Interviewer: The target is a type II toxin-antitoxin system HicB family antitoxin from Hymenobacter, possibly just one domain of it.

Target sequence: METLTTDKYGAITGIQVITQLLCDDSGQYVAYCPALELSSYGDTEAEAHYAFEETLAFFKQDVTQRGTLNQLLLALGWQQHSALTTITYNWS

Starting minibinder: MSESRLARRIRRRIRYFQALFYELFPDAPEPADPDSMSLEELVRLMRRLIEIADEAEEPLLSRPDVSDRARMAFLLQANLMRPFYDRYFPDAD

Structure prediction before any mutation:
């Protein structure tokens, strides 16, 4: 079960997601996160993982800047659970 | 990161965006082939695709045949091109 948490202002405080590491037909490695529909590629497993961490950083930057995190996660099928000081999203 | 690795990463982002775009806009002009392009040509294509994605946002929001999931997935992938471009080509503009 993947989890994303924010404070009450919407700033992301934690992301726990599962990535699948695959090798495509061309021999390129793919790091794929279905929960966020994010993919990254590399010539090696390590490069694909590094590229995924970079893509995840860009994701956090974009949704923070645009204020779109809640709308995006709900559209991707995440469930929101709000408390007084934190918001938790779960995907399964 | 070497320039050849960077070019391969750009080509893969372009192909992924083109596949999503064409699925939603099948009548659009034939997509450019990133595999035949130099790094300089890929950078210009990526900048053009960022502009195309920005122009597509409003029409896509008004399409009743596109699910919220498909719309948001497309917009996420389109919006990831800009920070990638700015990170690796800050002096290209």
């Amino acid at each position: 079960m993947e989890t994303l948490t924010t404070d009450k202002y919407g700033a992301i405080t934690g992301i726990q997601v599962i990535t699948q590491l695959l090798c495509d037909d061309s021999g390129q490695y793919v790091a794929y996160c279905p929960a966020l529909e994010l993919s990254s590629y590399g010539d090696t497993e390590a490069e694909a993982h590094y590229a995924f961490e970079e893509t995840l950083a860009f994701f956090k930057q974009d949704v923070t800047q645009r204020g779109t995190l809640n709308q995006l996660l709900l559209a991707l099928g995440w469930q929101q659970h709000s408390a007084l000081t934190t918001i938790t999203y779960n995907w399964s | 990161m070497s320039e050849s690795r960077l070019a391969r990463r750009i080509r893969r982002r372009i192909r992924y965006f083109q596949a999503l775009f064409y699925e939603l806009f099948p009548d659009a002009p034939e997509p450019a082939d990133p595999d035949s392009m130099s790094l300089e040509e890929l950078v210009r294509l990526m900048r053009r695709l960022i502009e195309i994605a920005d122009e597509a946002e409003e029409p896509l929001l008004s399409r009743p045949d596109v699910s919220d999931r498909a719309r948001m997935a497309f917009l996420l992938q389109a919006n990831l091109m800009r920070p990638f471009y700015d990170r690796y080509f800050p002096d290209a503009d």

Designer: All structures here, and all verdicts on whether a change helps binding, are computed rather than measured.

Interviewer: Take R8->N/A73->K/N79->L/P83->V. Binder R8 forms a salt bridge with target D43, while A73 touches target E37, N79 hydrogen-bonds to target R66 and P83 rests on target F58. Does this weaken or strengthen predicted binding?

Designer: It weakens it, so the starting design remains the incumbent. The mutant has no reliable pose. Losing two polar links may matter, but no single change can be blamed.

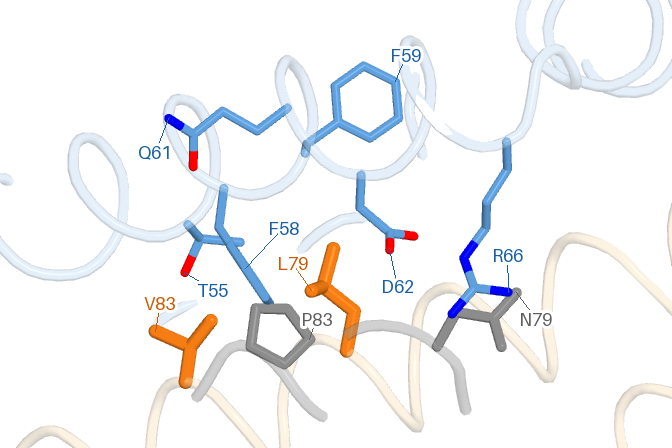
N79->L and P83->V near target F58, D62 and R66, with old side chains gray, new ones orange and target residues blue. Each close-up shows one of several predicted models, with close polar atoms joined by dashes; only those that persist from model to model count as bonds in the text.

Interviewer: In R69->M/R87->D/Y88->T, the old residues respectively contact target E37 and L76, F58, and E54. Is it true that predicted binding would be unaffected?

Designer: No, it drops sharply, and the pose is uncertain. Methionine cannot keep the salt bridge to target E37, and the aspartate may be repelled by target E54.

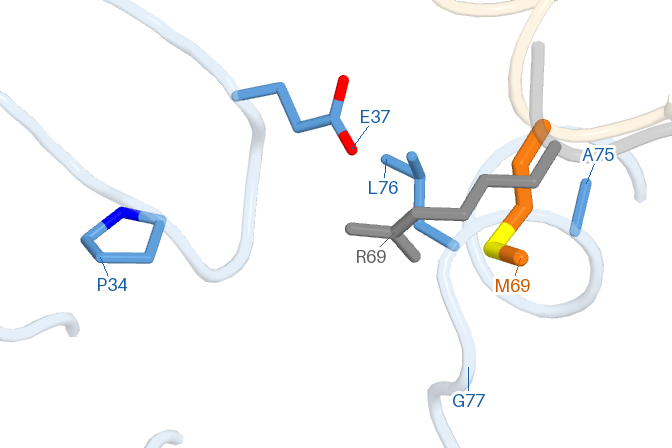
R69->M laid onto the earlier pose, near target E37, A75 and L76.

Interviewer: R8->H/R69->K/L76->T replaces the arginines paired with target D43 and E37, plus a leucine lying against target L38, F59 and L72. Would it strengthen the modelled grip?

Designer: No, it weakens it, leaving no dependable pose. Threonine is probably too small and polar for that hydrophobic patch, though either arginine could also be missed.

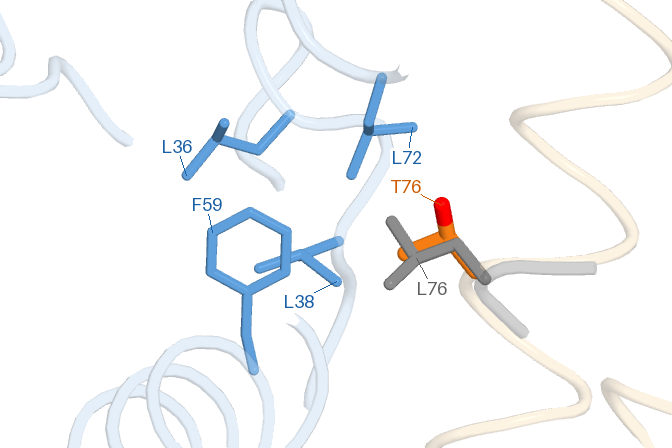
L76->T near target L36, L38, F59 and L72.

Interviewer: Binder E58, in helix 2, has no lasting target contact. Categorise E58->D: is it predicted to be affinity-enhancing, affinity-reducing or affinity-neutral?

Designer: Affinity-neutral, and the incumbent stays. Aspartate keeps the charge and likewise stays clear of the target.

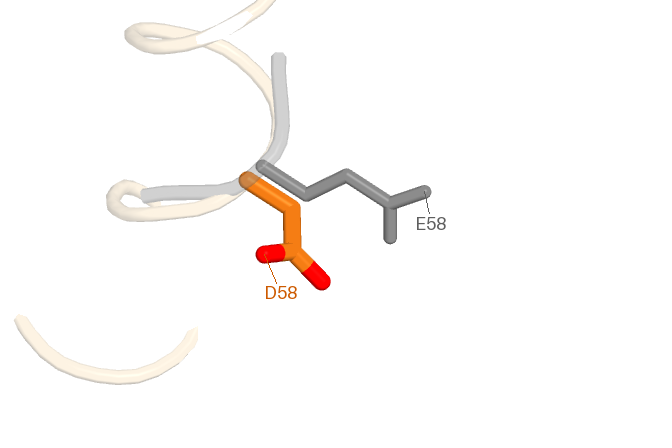
E58->D, with no target residue close enough to draw.

Interviewer: Consider R12->F/R47->Q/P83->M/Y88->H. Binder R12 lies against target Q28 and Y41, P83 meets target F58, and Y88 hydrogen-bonds to target E54. Binder R47 has no steady partner. Weaker or stronger?

Designer: Predicted binding strengthens, and this becomes the incumbent. F12 spreads across target V30, S39, S40 and Y41, M83 reaches target F58, Q61 and D62, and H88 keeps the hydrogen bond. Q47 stays off the interface, while binder F84 loses target F58. A flat ring plausibly suits the target's strands, and replacing proline may steady helix 3, but the credit is shared.

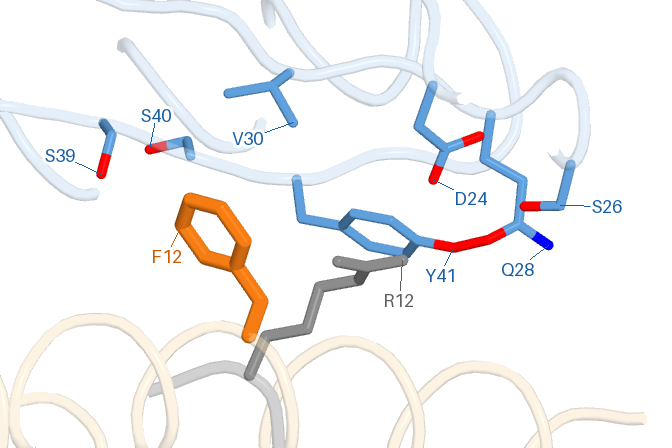
R12->F near target Q28, V30, S39, S40 and Y41.

Interviewer: R5->M/R8->Q/M72->E/L76->I replaces arginines paired with target E47 and D43, a methionine on target T68, Q71, L72 and A75, and a leucine on target F59 and L72. Would binding be unaffected?

Designer: No, it is predicted to fall steeply, with no trustworthy pose. Both salt bridges are forfeited, and glutamate brings charge to a partly hydrophobic surface, which is probably costly.

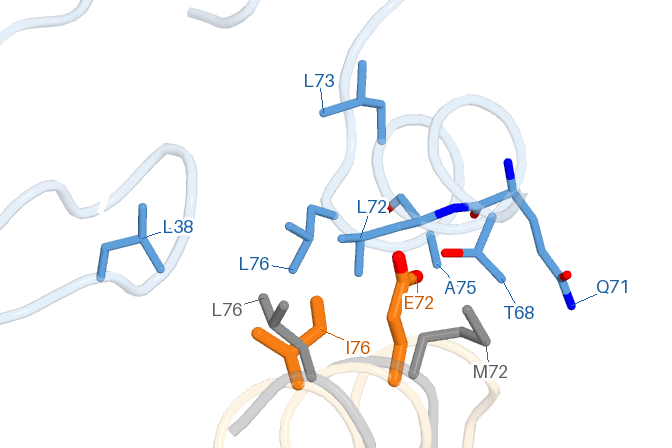
L76->I and M72->E laid onto the earlier pose, near target Q71, L72 and A75.

Interviewer: Binder D68, in helix 3, only grazes target A75. Would D68->Q strengthen the grip?

Designer: No, predicted binding stays roughly where it was, so the change is not kept. Glutamine merely brushes target Q71, suggesting a peripheral position.

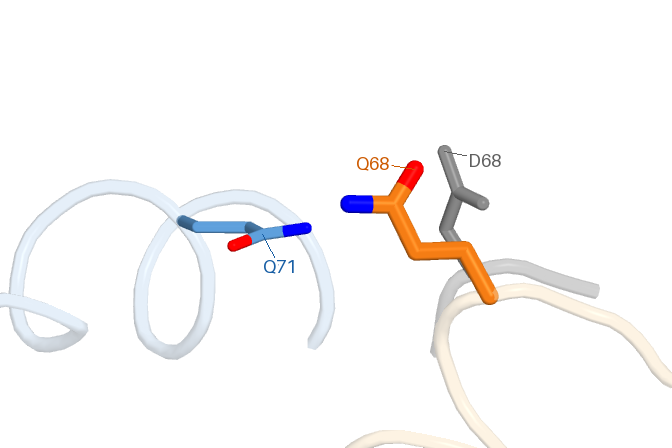
D68->Q near target Q71.

Interviewer: Categorise R5->Q/M83->L/R87->K. Binder R5 pairs with target E47, M83 covers target F58, Q61 and D62, and R87 leans on target F58.

Designer: Affinity-enhancing in the prediction, making it the incumbent. Q5 hydrogen-bonds to target E47, and L83 keeps methionine's partners. K87 lies along target F58 and adds a salt bridge to target E54, while binder F84 regains target F58. Lysine's mix of hydrocarbon stem and charged tip may explain the gain, though it is not tested alone.

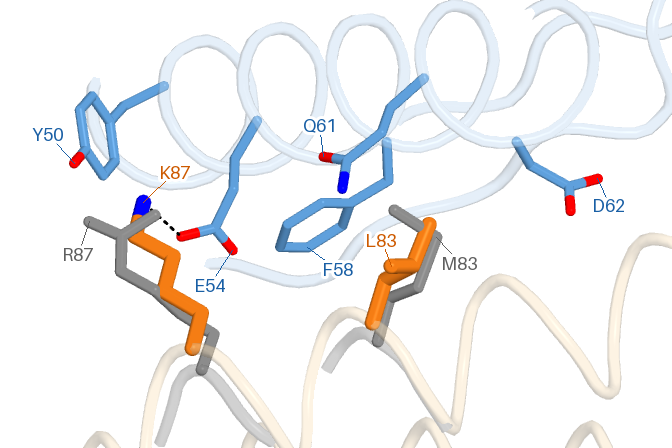
M83->L and R87->K near target E54, F58, Q61 and D62.

Interviewer: With F12->I/Y16->S/N79->K, binder F12 covers the target's strands, Y16 skims target Y32, E37 and S39, and N79 now hydrogen-bonds to target D62 beside target R66. Does binding weaken or strengthen?

Designer: It weakens greatly in the model, and the pose is unresolved. Removing two rings probably strips packing from the strands, and lysine may sit poorly near target R66.

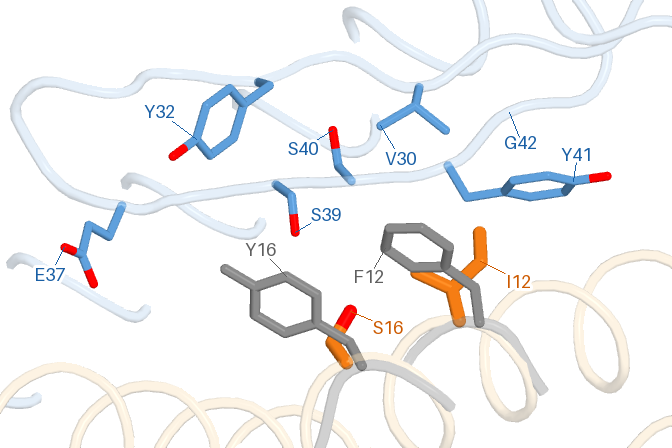
F12->I and Y16->S laid onto the earlier pose, near target V30, Y32, S39 and Y41.

Interviewer: Binder F84 packs against target F58. Is it true that F84->L would leave binding unaffected?

Designer: No, the predicted drop is large. Leucine still touches target F58, but binder F12, L76 and L80 lose target V30, L72 and F59 respectively. This change stands alone, so the ring evidently matters, perhaps by bracing the binder's fit across the site.

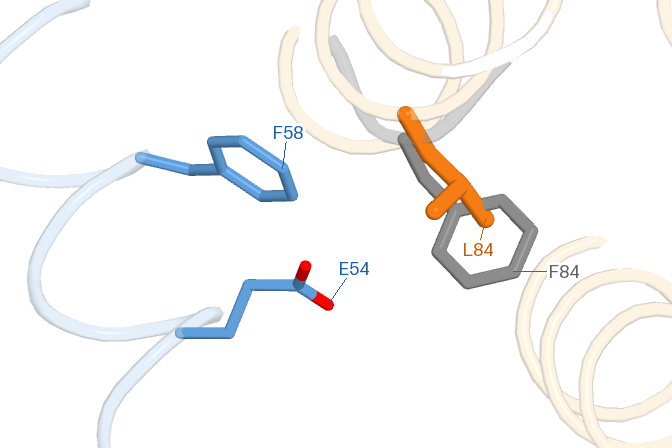
F84->L near target E54 and F58.

Interviewer: Binder A73 now scarcely reaches target E37. Would A73->M strengthen the grip?

Designer: Yes, it strengthens predicted binding and becomes the incumbent. Methionine packs against target E37, probably filling space that alanine leaves empty. The gain comes even though binder R69, L76 and N79 lose packing with target L76, L72 and R66 respectively.

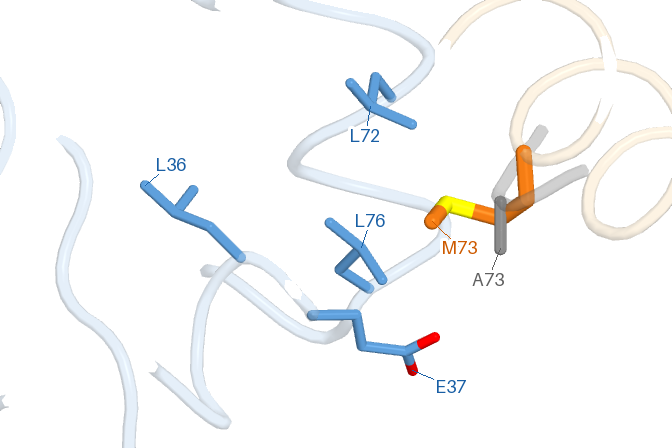
A73->M near target L36, E37, L72 and L76.

Interviewer: Categorise R8->F/F12->W/K87->S/H88->R. Binder R8 and K87 form salt bridges to target D43 and E54, F12 covers the strands, and H88 hydrogen-bonds to target E54.

Designer: Affinity-reducing, as computed. F8 packs broadly and R88 pairs with target E54, but both earlier salt bridges disappear. W12 hydrogen-bonds to target Q28 and keeps target Y41, while leaving target V30, S39 and S40. The new contacts apparently fail to repay those losses.

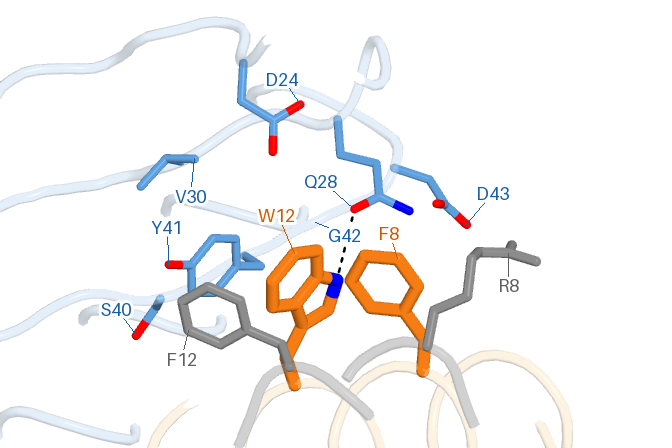
R8->F and F12->W near target Q28, V30, Y41 and D43.

Interviewer: In R9->Y/M72->N/L75->Y, binder R9 pairs with target E54, M72 rests on target Q71 and L72, and L75 grazes target R66. Weaker or stronger?

Designer: Much weaker, by prediction. Y9 touches target S40 and A51 and hydrogen-bonds to target T55, but the salt bridge is gone. N72 and Y75 make only glancing contact. Lost charge pairing and lost methionine packing are both plausible causes.

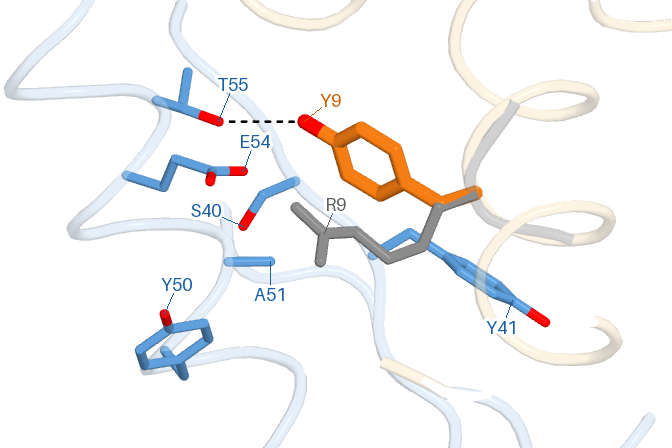
R9->Y near target S40, A51, E54 and T55.

Interviewer: Q5->T/R69->S/M72->Q/L76->A replaces a hydrogen bond donor to target E47, a salt bridge to target E37, and side chains on target Q71 and L72 and on target F59 and D62. Is binding unaffected?

Designer: No, modelled binding drops heavily. T5 hydrogen-bonds to target D43 instead, S69 retains only target A75, Q72 hardly engages, and A76 touches just target L72. Helix 3 probably loses too much of its hold.

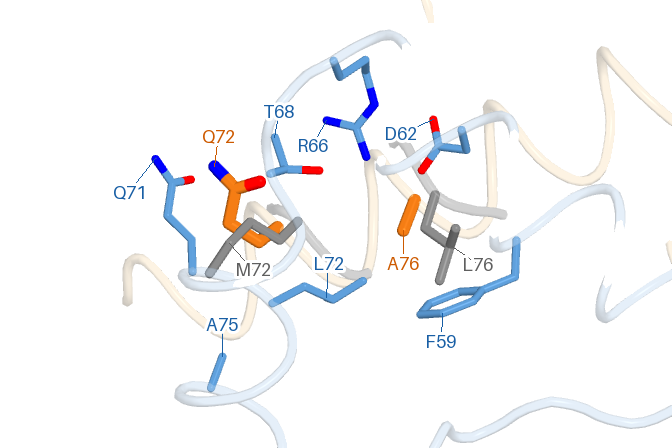
L76->A and M72->Q near target F59, D62, Q71 and L72.

Interviewer: Binder S67 sits in a loop with no stable target contact. Would S67->P strengthen the grip?

Designer: No, predicted binding holds about level, and the incumbent stays. Proline makes no steady contact either, and the loop seems to tolerate it.

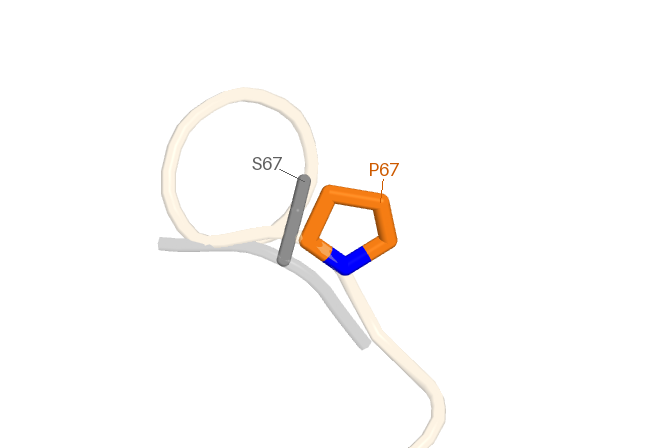
S67->P, with no target residue close enough to draw.

Interviewer: Categorise F12->L/L76->A/K87->Y. Binder F12 spans target V30, S39, S40 and Y41, L76 meets target F59 and D62, and K87 contacts target E54 and F58.

Designer: Strongly affinity-reducing in the prediction. L12 keeps only target Y41, A76 trades its partners for target L72, and Y87 keeps target F58 without the salt bridge. Thinner packing and the missing charge may both contribute.

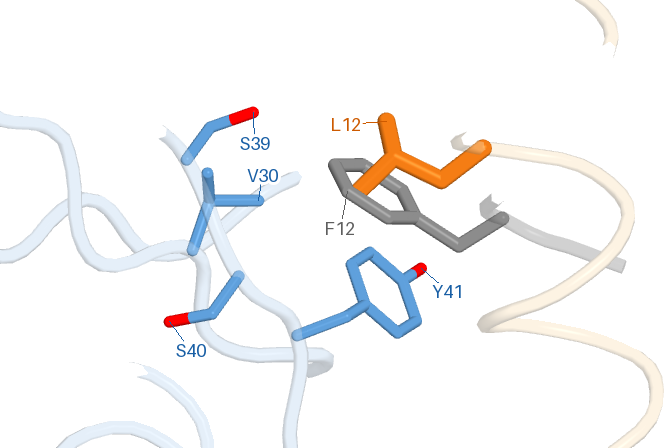
F12->L near target V30, S39, S40 and Y41.

Interviewer: For R9->W/R13->Q/L76->I/L80->M, binder R9 pairs with target E54, R13 brushes target S39 and T55, and both leucines touch target F59. Does binding weaken or strengthen?

Designer: It is predicted to weaken severely, with no credible pose to inspect. Tryptophan cannot form the salt bridge, and the reshaped hydrophobic side chains may fit less well.

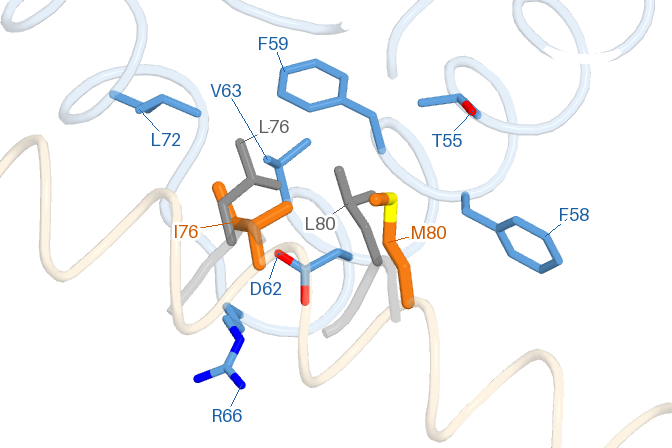
L76->I and L80->M near target F58, F59 and D62.

Interviewer: L45->E/I50->V/A92->L alters two binder residues in helix 2 and one in a loop, none steadily touching the target. Is it true that binding would be unaffected?

Designer: Yes, essentially unaffected in the model, and the mutant is not adopted. The replacements also stay off the interface, which probably explains it.

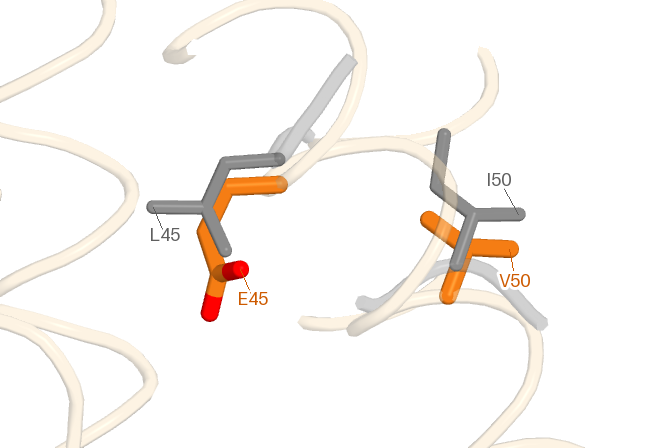
L45->E and I50->V, with no target residue close enough to draw.

Interviewer: Binder E51, in helix 2, has no consistent target partner. Would E51->R strengthen the grip?

Designer: No, predicted binding is about the same, and the incumbent stays. Arginine finds no partner either, so reversing this charge seems to matter little.

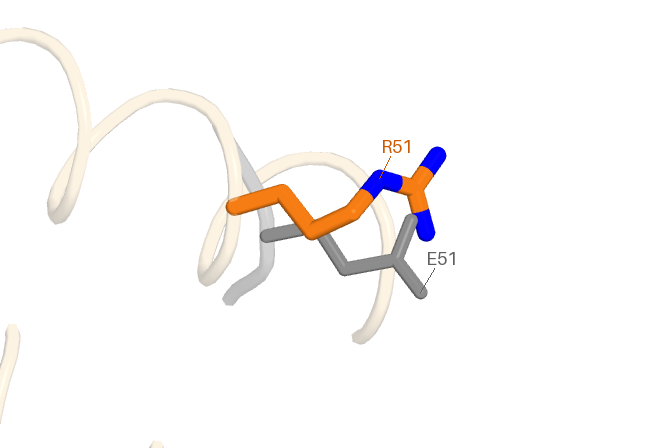
E51->R, with no target residue close enough to draw.

Interviewer: Which design comes out best overall?

Designer: The one carrying R5->Q/R12->F/R47->Q/A73->M/P83->L/R87->K/Y88->H. Its predicted binding is far better than the starting design's, and its interface is modelled with confidence.

Final sequence: MSESQLARRIRFRIRYFQALFYELFPDAPEPADPDSMSLEELVRLMQRLIEIADEAEEPLLSRPDVSDRARMMFLLQANLMRLFYDKHFPDAD

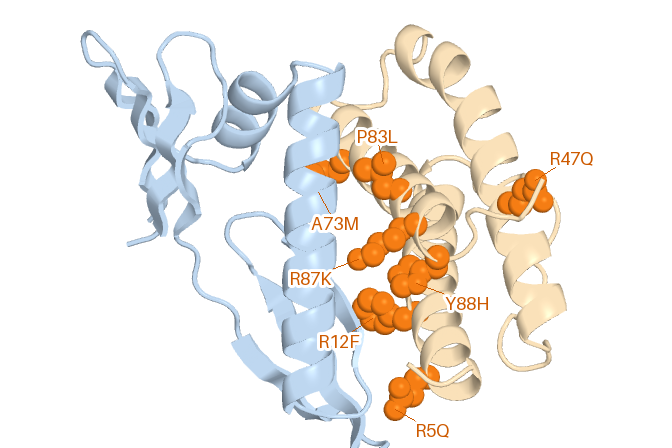
The whole final complex, with the target pale blue, the binder pale orange and side chains that differ from the start as orange spheres.

Interviewer: What does this target want from a binder?

Designer: The predictions favor hydrophobic packing bordered by partners for the target's acidic residues. On binder helix 1, that means phenylalanine at 12 across target V30, S39, S40 and Y41, arginines at 8 and 9 for target D43 and E54, and a hydrogen bond donor at 5 for target E47.

On binder helix 3, they favor methionines at 72 and 73, against target Q71 and L72 and against target E37, with leucines at 76, 80 and 83 and phenylalanine at 84 around target F58 and F59. Binder R69 pairs with target E37, N79 hydrogen-bonds to target D62, and K87 and H88 engage target E54. The clearest evidence is for M73 and F84, each tested alone; the rest comes from contacts and combined changes.

The predictions argue against leucine at binder position 84, small or polar residues at 72 and 76, replacing F12, and giving up the salt bridges at 8, 9, 69 or 87. Mutants confined to positions away from the interface make little predicted difference.